Scientist: The target is a cAMP-specific phosphodiesterase 4 from Marinilabiliaceae: MAQILLCEDDKLIARIIGKILDNQKHQIKIVSNGTEAIEELKKDHYDLVITDMIMPGFSGLDVVRFIRRQLRSRCPILLMSGLSDKEFIRKAKKVGTTDFISKPVNIDILKRKVAHLISYSEEIEI

The starting nanobody, numbered sequentially, is: QVQLVESVGGLVQPGDSLRLSCAASGPTFSSYSAAWFRQVPGKEREFVSHIDSDGSTDYADSVEGRFTISRDSAKRTVYLQMNTLAPEDTAAYYCAAVLIESKNGQLWIVMYSWGQGTLVTVSS

Computed backbone of the complex, before any changes:
Amino acid sequence: MAQILLCEDDKLIARIIGKILDNQKHQIKIVSNGTEAIEELKKDHYDLVITDMIMPGFSGLDVVRFIRRQLRSRCPILLMSGLSDKEFIRKAKKVGTTDFISKPVNIDILKRKVAHLISYSEEIEI
Amino acid sequence: QVQLVESVGGLVQPGDSLRLSCAASGPTFSSYSAAWFRQVPGKEREFVSHIDSDGSTDYADSVEGRFTISRDSAKRTVYLQMNTLAPEDTAAYYCAAVLIESKNGQLWIVMYSWGQGTLVTVSS
């Protein structure tokens, strides 16, 4: 049971991922752009942030940078990226992304990575 | 590679019914989950209804009992039957589909697509 922020601008994909994680008994807040993500992160605590790399306004990279540099948080961050985004993956790793999941999304890998990252978040906070 | 085309919407009066259709093109329509979303100008696109590849259905609370989603695999078409329409149902309606495939015992979100949207206006 964890508080998860999902940053995804496609409403269909957001609903699918949200339902998968809700079926695993997590509390999911969905935002559709980086600006909303940053606003949510300022006012609430999250155990995991899942963000798409490319979004309108502030990108997924900007969200990672905000969490690490402004909030100075070690909150796990799972970045969703396409295979053509290798340059962005390298940059995001340097900025502080915790893990990656490639598109097309493997639902079983998503579930396993989320479970692992939530476990990791609990260890850091203790 | 799934392309989705919605039927023409319309202007109707409160209490009327309207049926929207969404024709799909592509190699494996029967493997797709399909959904309808709607959007009032200035608001976020919201979920209306969903039908899985096995025929299971789901509805937003605001439309349950009034709207029915169905599919005809032979015609590669998904339908939304909208009964007892009210002014609050006025929106652009979007058809959507997602292909989920099993590869080596694991499920993948392989592809998804949106239609162009069609306007339904219920007079006030």
């Amino acid at each position: 049971m964890a508080q998860i922020l999902l940053c995804e601008d496609d409403k269909l994909i957001a609903r699918i991922i949200g339902k998968i994680l809700d079926n695993q008994k997590h509390q999911i807040k969905i935002v559709s752009n980086g600006t909303e993500a940053i606003e949510e992160l300022k006012k609430d605590h999250y155990d995991l942030v899942i963000t798409d790399m490319i979004m309108p306004g502030f990108s997924g990279l900007d969200v990672v940078r905000f969490i690490r540099r402004q909030l100075r948080s070690r909150c796990p961050i799972l970045l969703m990226s396409g295979l053509s985004d290798k340059e962005f993956i390298r940059k995001a790793k340097k900025v502080g992304t915790t893990d990656f999941i490639s598109k097309p999304v493997n639902i079983d890998i998503l579930k396993r990575k989320v479970a692992h990252l939530i476990s990791y978040s609990e260890e850091i906070e203790i | 590679q799934v392309q989705l085309v919605e039927s023409v919407g319309g202007l109707v009066q409160p209490g009327d019914s309207l049926r929207l259709s969404c024709a799909a093109s592509g190699p494996t329509f029967s493997s797709y989950s399909a959904a309808w979303f709607r959007q009032v100008p200035g608001k976020e696109r919201e979920f209306v209804s969903h039908i899985d590849s096995d025929g299971s259905t789901d509805y937003a609370d605001s439309v349950e009992g009034r709207f029915t989603i169905s599919r005809d695999s032979a015609k590669r078409t998904v339908y939304l039957q909208m009964n007892t329409l009210a002014p609050e149902d006025t929106a652009a309606y979007y058809c959507a589909a997602v292909l989920i495939e099993s590869k080596n015992g694991q499920l993948w979100i392989v592809m998804y697509s949106w239609g162009q949207g069609t306007l339904v206006t219920v007079s006030s």

Colleague: Every structure and binding effect discussed here is computed, not measured.

Scientist: Claim: the nanobody mutant with p.Leu107Val and p.Ser113Asp is a better binder. Agree or disagree?

Colleague: Disagree; it is predicted to bind far worse. In CDR3, Leu107 packs against target Ile107 and forms backbone hydrogen bonds with it and Asp108, while binder Ser113 has no steady partner. The mutant cannot be placed reliably, so the cause is unclear.

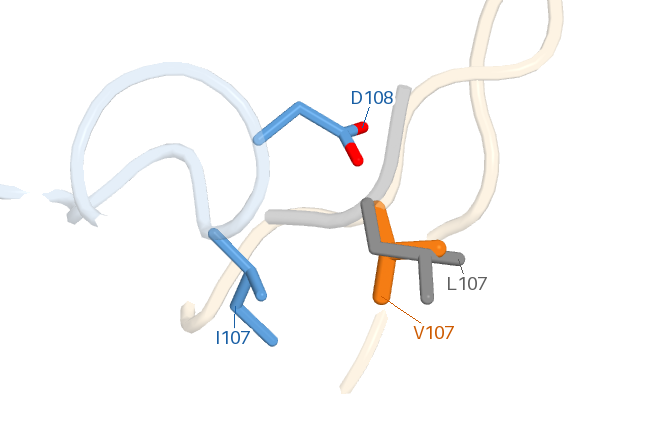
Binder swap p.Leu107Val beside target Ile107 and Asp108, with the old side chain gray, the new orange and target residues blue. Here and below, any dashes link polar atoms that lie close in one sampled model; only those that persist from model to model count as bonds in the text.

Scientist: How do p.Gly105Asp and p.Gln106Leu alter recognition of the target?

Colleague: Predicted recognition worsens sharply, leaving no convincing complex. In CDR3, Gln106 hydrogen-bonds to target Asn106, and Gly105 grazes target Asp108. Leucine's side chain cannot make that bond, and the new aspartate might repel Asp108.

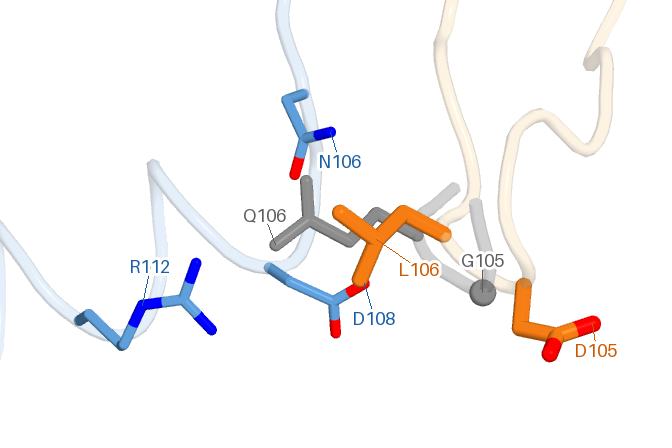
Swaps p.Gln106Leu and p.Gly105Asp near target Asn106, Asp108 and Arg112.

Scientist: Briefly: p.Ile109Val with p.Tyr112Arg, and binding?

Colleague: Severely impaired in the prediction, with no dependable pose. In CDR3, Ile109 rests against target Val105 and Ile107, and Tyr112 against target Asp10 and Ile13. A shorter side chain and an added charge may suit this largely hydrophobic surface poorly.

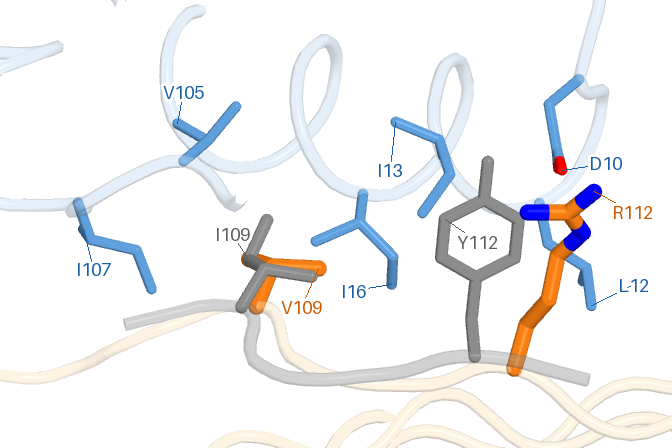
Swaps p.Ile109Val and p.Tyr112Arg among target Asp10, Ile13, Val105 and Ile107.

Scientist: Rate p.Asp58Gly, p.Ala97Ser and p.Ile100Leu together: helps, hurts, or neutral?

Colleague: Hurts predicted binding. Glycine at CDR2 position 58 forfeits salt bridges to target Arg15 and Lys19. In CDR3, Leu100 only brushes target Ile107, where isoleucine packed, and position 97 still skims target Leu12. The lost charge pairing is a plausible cause, though not isolated.

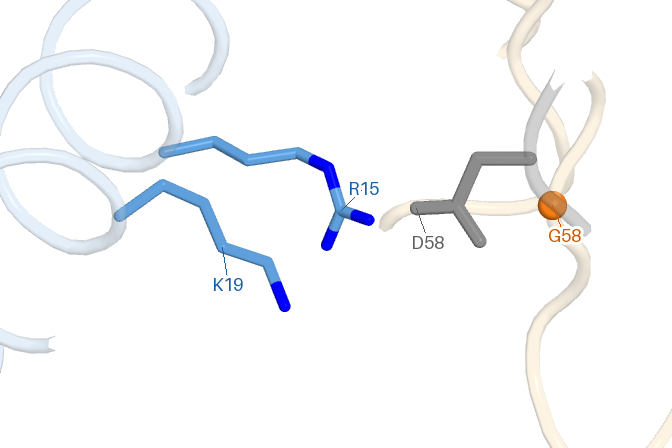
Swap p.Asp58Gly opposite target Arg15 and Lys19.

Scientist: How do p.Ala96Met and p.Trp108Asn affect the thermodynamic favourability of binding?

Colleague: Computed favourability drops steeply, and no clear binding mode emerges. In CDR3, asparagine removes the broad ring lying against target Asn106, while methionine may crowd the spot where Ala96 just reaches target Leu12.

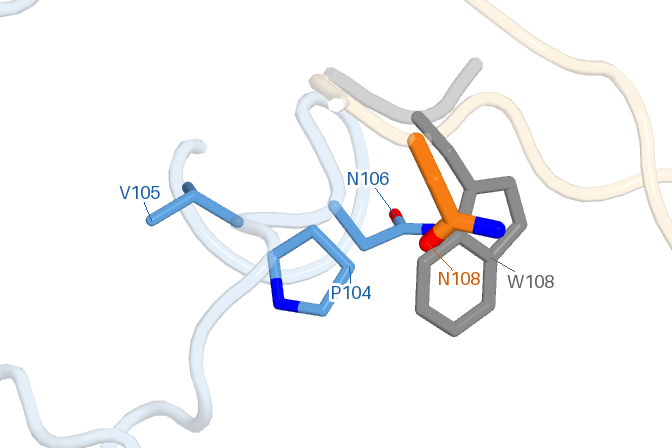
Swap p.Trp108Asn beside target Pro104, Val105 and Asn106.

Scientist: True or false: relative to the parent sequence, p.Ala96Pro with p.Ser113Arg would favour binding.

Colleague: False; they are predicted to disfavour it strongly, with no trustworthy pose. Neither original CDR3 residue makes much target contact, so contacts don't explain this, although proline might distort the loop's base. The starting nanobody remains the parent sequence.

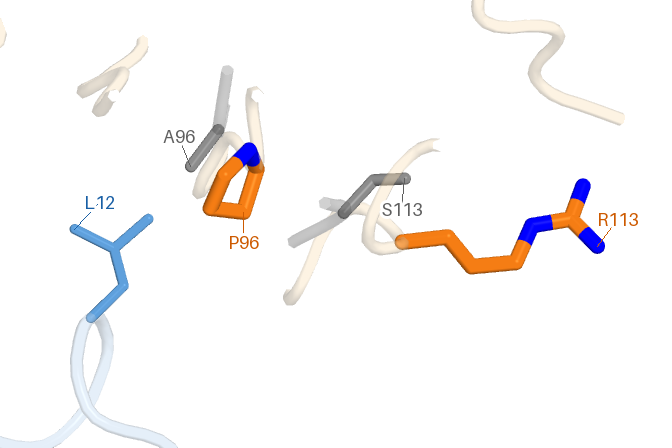
Swaps p.Ala96Pro and p.Ser113Arg with target Leu12.

Scientist: Claim: the mutant with p.Ser33Val, p.Val98Thr and p.Tyr112Thr is a better binder than the parent sequence. Agree or disagree?

Colleague: Agree; it is predicted to bind better, and becomes the parent sequence. In CDR1, Val33 meets target Ile16, whereas serine had no steady contact. In CDR3, Thr98 keeps target Ile16, Thr112 keeps target Asp10 and Ile13, and both add Leu12.

Elsewhere, binder Ala35 gains packing on target Leu12, and binder His50 a hydrogen bond to target Arg15, while binder Glu44, Ile100 and Gln106 lose some packing. Compact, branched side chains may fit the target helix more snugly, but the swaps share the credit.

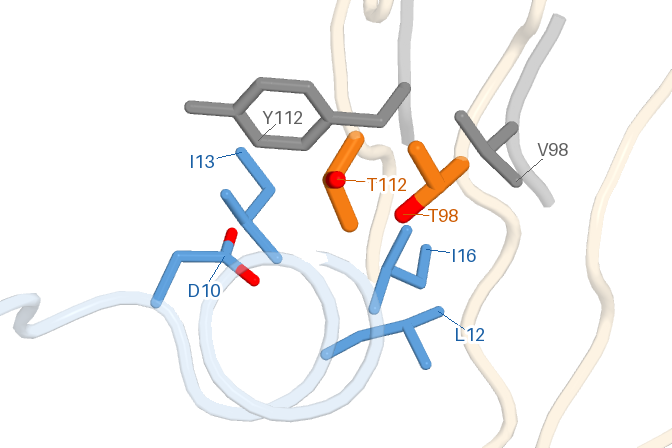
Swaps p.Tyr112Thr and p.Val98Thr beside target Asp10, Leu12, Ile13 and Ile16.

Scientist: How do p.Asp52His and p.Ile109Lys alter recognition?

Colleague: Modelled recognition worsens greatly, and the binder's placement becomes uncertain. Histidine replaces the CDR2 aspartate that now forms a salt bridge with target Lys19. Lysine puts a charge where Ile109 nestles against target Ile107, probably a costly place to bury one.

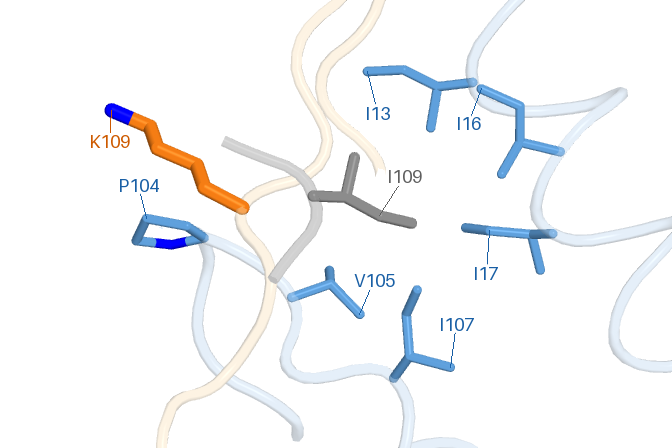
Swap p.Ile109Lys, overlaid on the parent sequence's pose, among target Ile13, Ile16, Val105 and Ile107.

Scientist: Briefly: p.Leu107Tyr with p.Trp108Tyr, and binding?

Colleague: They improve predicted binding, so both join the parent sequence. Tyr108 preserves tryptophan's packing against target Pro104 and Asn106 and adds a hydrogen bond to Asn106. Tyr107 retains the backbone bond to target Ile107 but loses leucine's packing there.

Binder Ile109 also takes over contact with target Ile13 from binder Thr112, which now hydrogen-bonds to target Asp10. The added polar bonds may explain the gain, though neither swap appears alone.

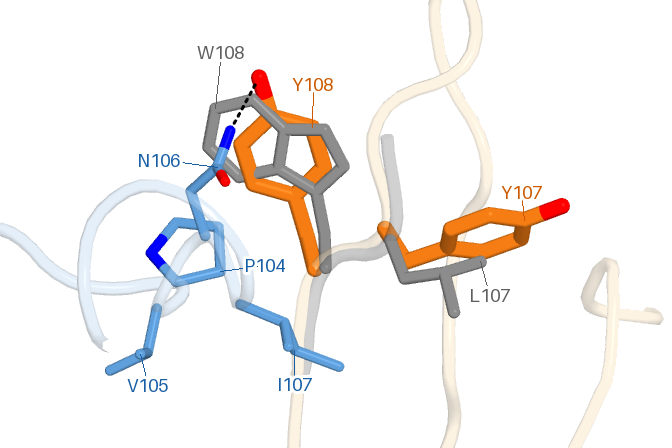
Swaps p.Trp108Tyr and p.Leu107Tyr along target Pro104, Val105, Asn106 and Ile107.

Scientist: Rate p.Ser56Thr, p.Thr98Ala and p.Ile109Val together: helps, hurts, or neutral?

Colleague: Hurts badly, by prediction. Ala98 no longer reaches target Ile16, and Val109 loses target Ile13, while CDR2 position 56 still has no steady partner. Binder Ala35 also loses target Leu12. Shorter side chains probably loosen the fit on the helix, despite new packing by binder Gln106, Thr112 and Trp114.

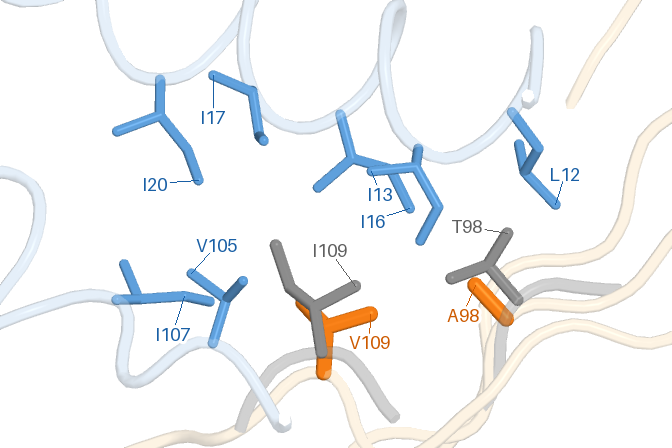
Swaps p.Ile109Val and p.Thr98Ala among target Leu12, Ile13, Ile16, Val105 and Ile107.

Scientist: How is the favourability of binding affected by p.Tyr107Leu and p.Thr112Ala?

Colleague: It is predicted to fall a long way. Leu107 keeps the backbone bond to target Ile107. Ala112 gives up the hydrogen bond to target Asp10 and the packing on Asp10 and Leu12, touching Ile13 instead, which binder Ile109 loses. That points towards position 112, without proving it.

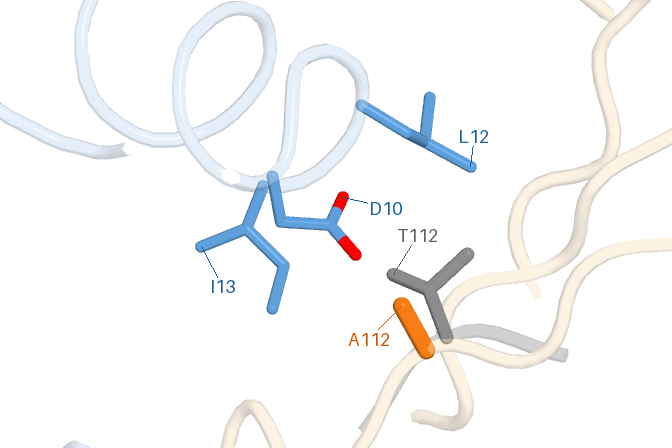
Swap p.Thr112Ala beside target Asp10, Leu12 and Ile13.

Scientist: True or false: p.Asp52Tyr, p.Tyr108Gly and p.Ile109Thr together would favour binding.

Colleague: False; expected binding is far weaker, with no credible complex. The mutant removes the charge paired with target Lys19 and the ring covering target Pro104 and Asn106, and brings a hydroxyl towards target Ile13 and Ile107. Any of these could contribute.

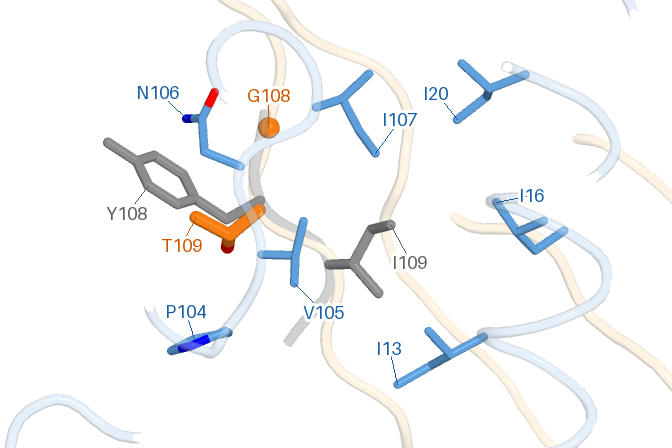
Swaps p.Ile109Thr and p.Tyr108Gly near target Ile13, Pro104, Asn106 and Ile107.

Scientist: Claim: p.Asp52Gly, p.Thr98Phe and p.Ile109Val make a better binder than the parent sequence. Agree or disagree?

Colleague: Disagree; predicted binding is much worse, and the pose is unresolved. Glycine cannot pair with target Lys19, phenylalanine may be too bulky against target Leu12 and Ile16, and valine may again fall short of target Ile13.

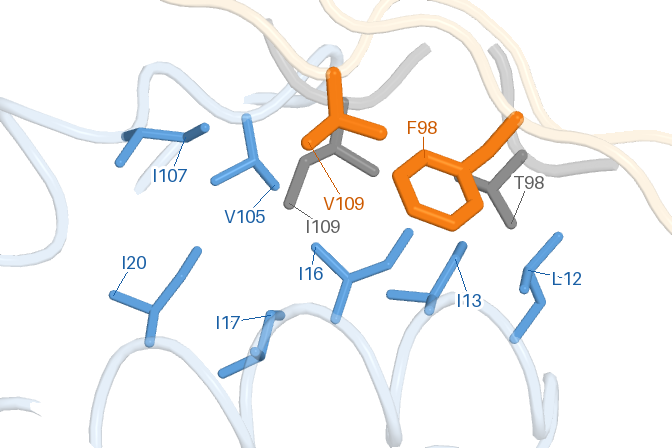
Swaps p.Ile109Val and p.Thr98Phe among target Leu12, Ile13, Ile16 and Ile107.

Scientist: How do p.Val33Phe and p.Tyr108Ser change recognition?

Colleague: Predicted recognition worsens markedly. Phe33 keeps target Ile16 and even adds Leu12, but Ser108 holds only target Pro104, losing both packing and hydrogen bonding to Asn106. That loss may dominate, or phenylalanine may itself fit awkwardly.

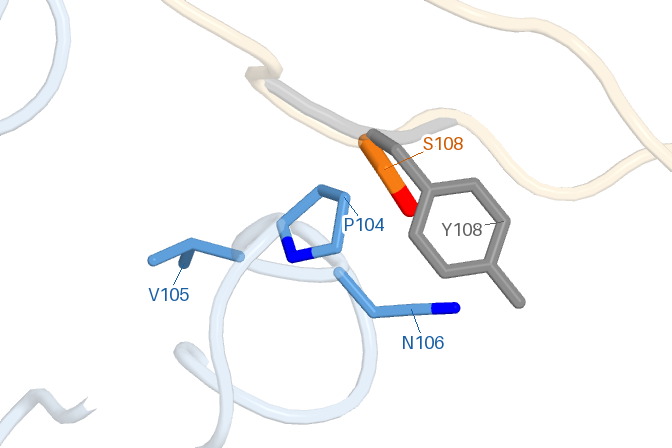
Swap p.Tyr108Ser beside target Pro104, Val105 and Asn106.

Scientist: Briefly: p.Tyr107Asn, p.Tyr108Ala and p.Thr112Asn, and binding?

Colleague: They heavily impair modelled binding. Asn107 maintains the backbone bond to target Ile107, but Ala108 merely grazes that loop. Asn112 still hydrogen-bonds to target Asp10, yet trades packing on Asp10 and Leu12 for Ile13, which binder Ile109 loses. Those hydrogen bonds seem insufficient without the surrounding fit.

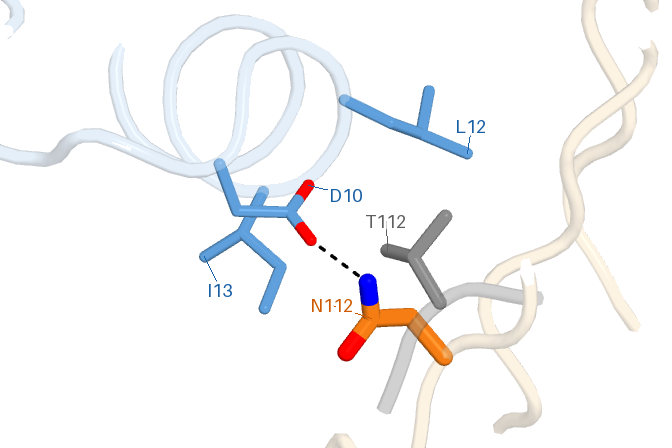
Swap p.Thr112Asn beside target Asp10, Leu12 and Ile13.

Scientist: Which design is best overall?

Colleague: The one carrying p.Ser33Val, p.Val98Thr, p.Leu107Tyr, p.Trp108Tyr and p.Tyr112Thr. It is predicted to bind far better than the starting nanobody, with a confidently modelled interface: QVQLVESVGGLVQPGDSLRLSCAASGPTFSSYVAAWFRQVPGKEREFVSHIDSDGSTDYADSVEGRFTISRDSAKRTVYLQMNTLAPEDTAAYYCAATLIESKNGQYYIVMTSWGQGTLVTVSS

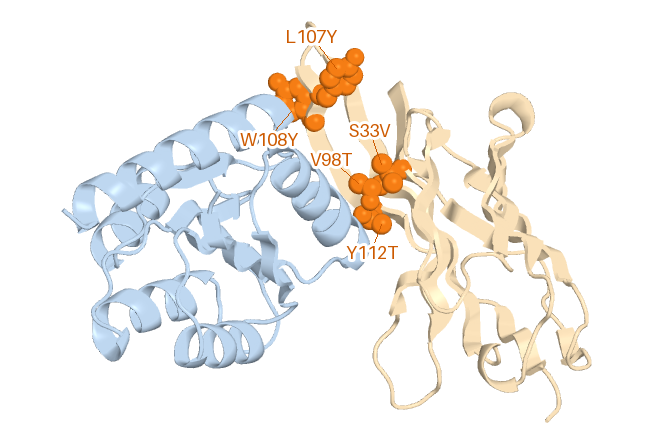
The final complex, with the target pale blue, the binder pale orange and side chains changed from the start as orange spheres.

Scientist: So what does this target want from a binder?

Colleague: The predictions favour compact side chains against the target helix's hydrophobic face at Leu12 and Ile16: binder Val33, Ala35, Thr98 and Thr112. The charges around it want polar partners. Binder Glu44, Asp58 and Asp52 pair with target Lys11, Arg15 and Lys19 respectively, binder His50 hydrogen-bonds to that arginine, and binder Thr112 and Trp114 to target Asp10.

Along the target loop, they favour backbone pairing from binder positions 107 and 109, an aromatic ring at 108, and hydrogen bonds from Gln106 and Tyr108 to target Asn106. Binder Ile109 links the two surfaces by touching target Ile13 and Ile107.

They argue against shortening Ile109 or making it polar, removing the ring at 108, replacing Thr98 or Thr112, and neutralising the CDR2 aspartates. Because every mutant combines swaps, each of these preferences remains an inference.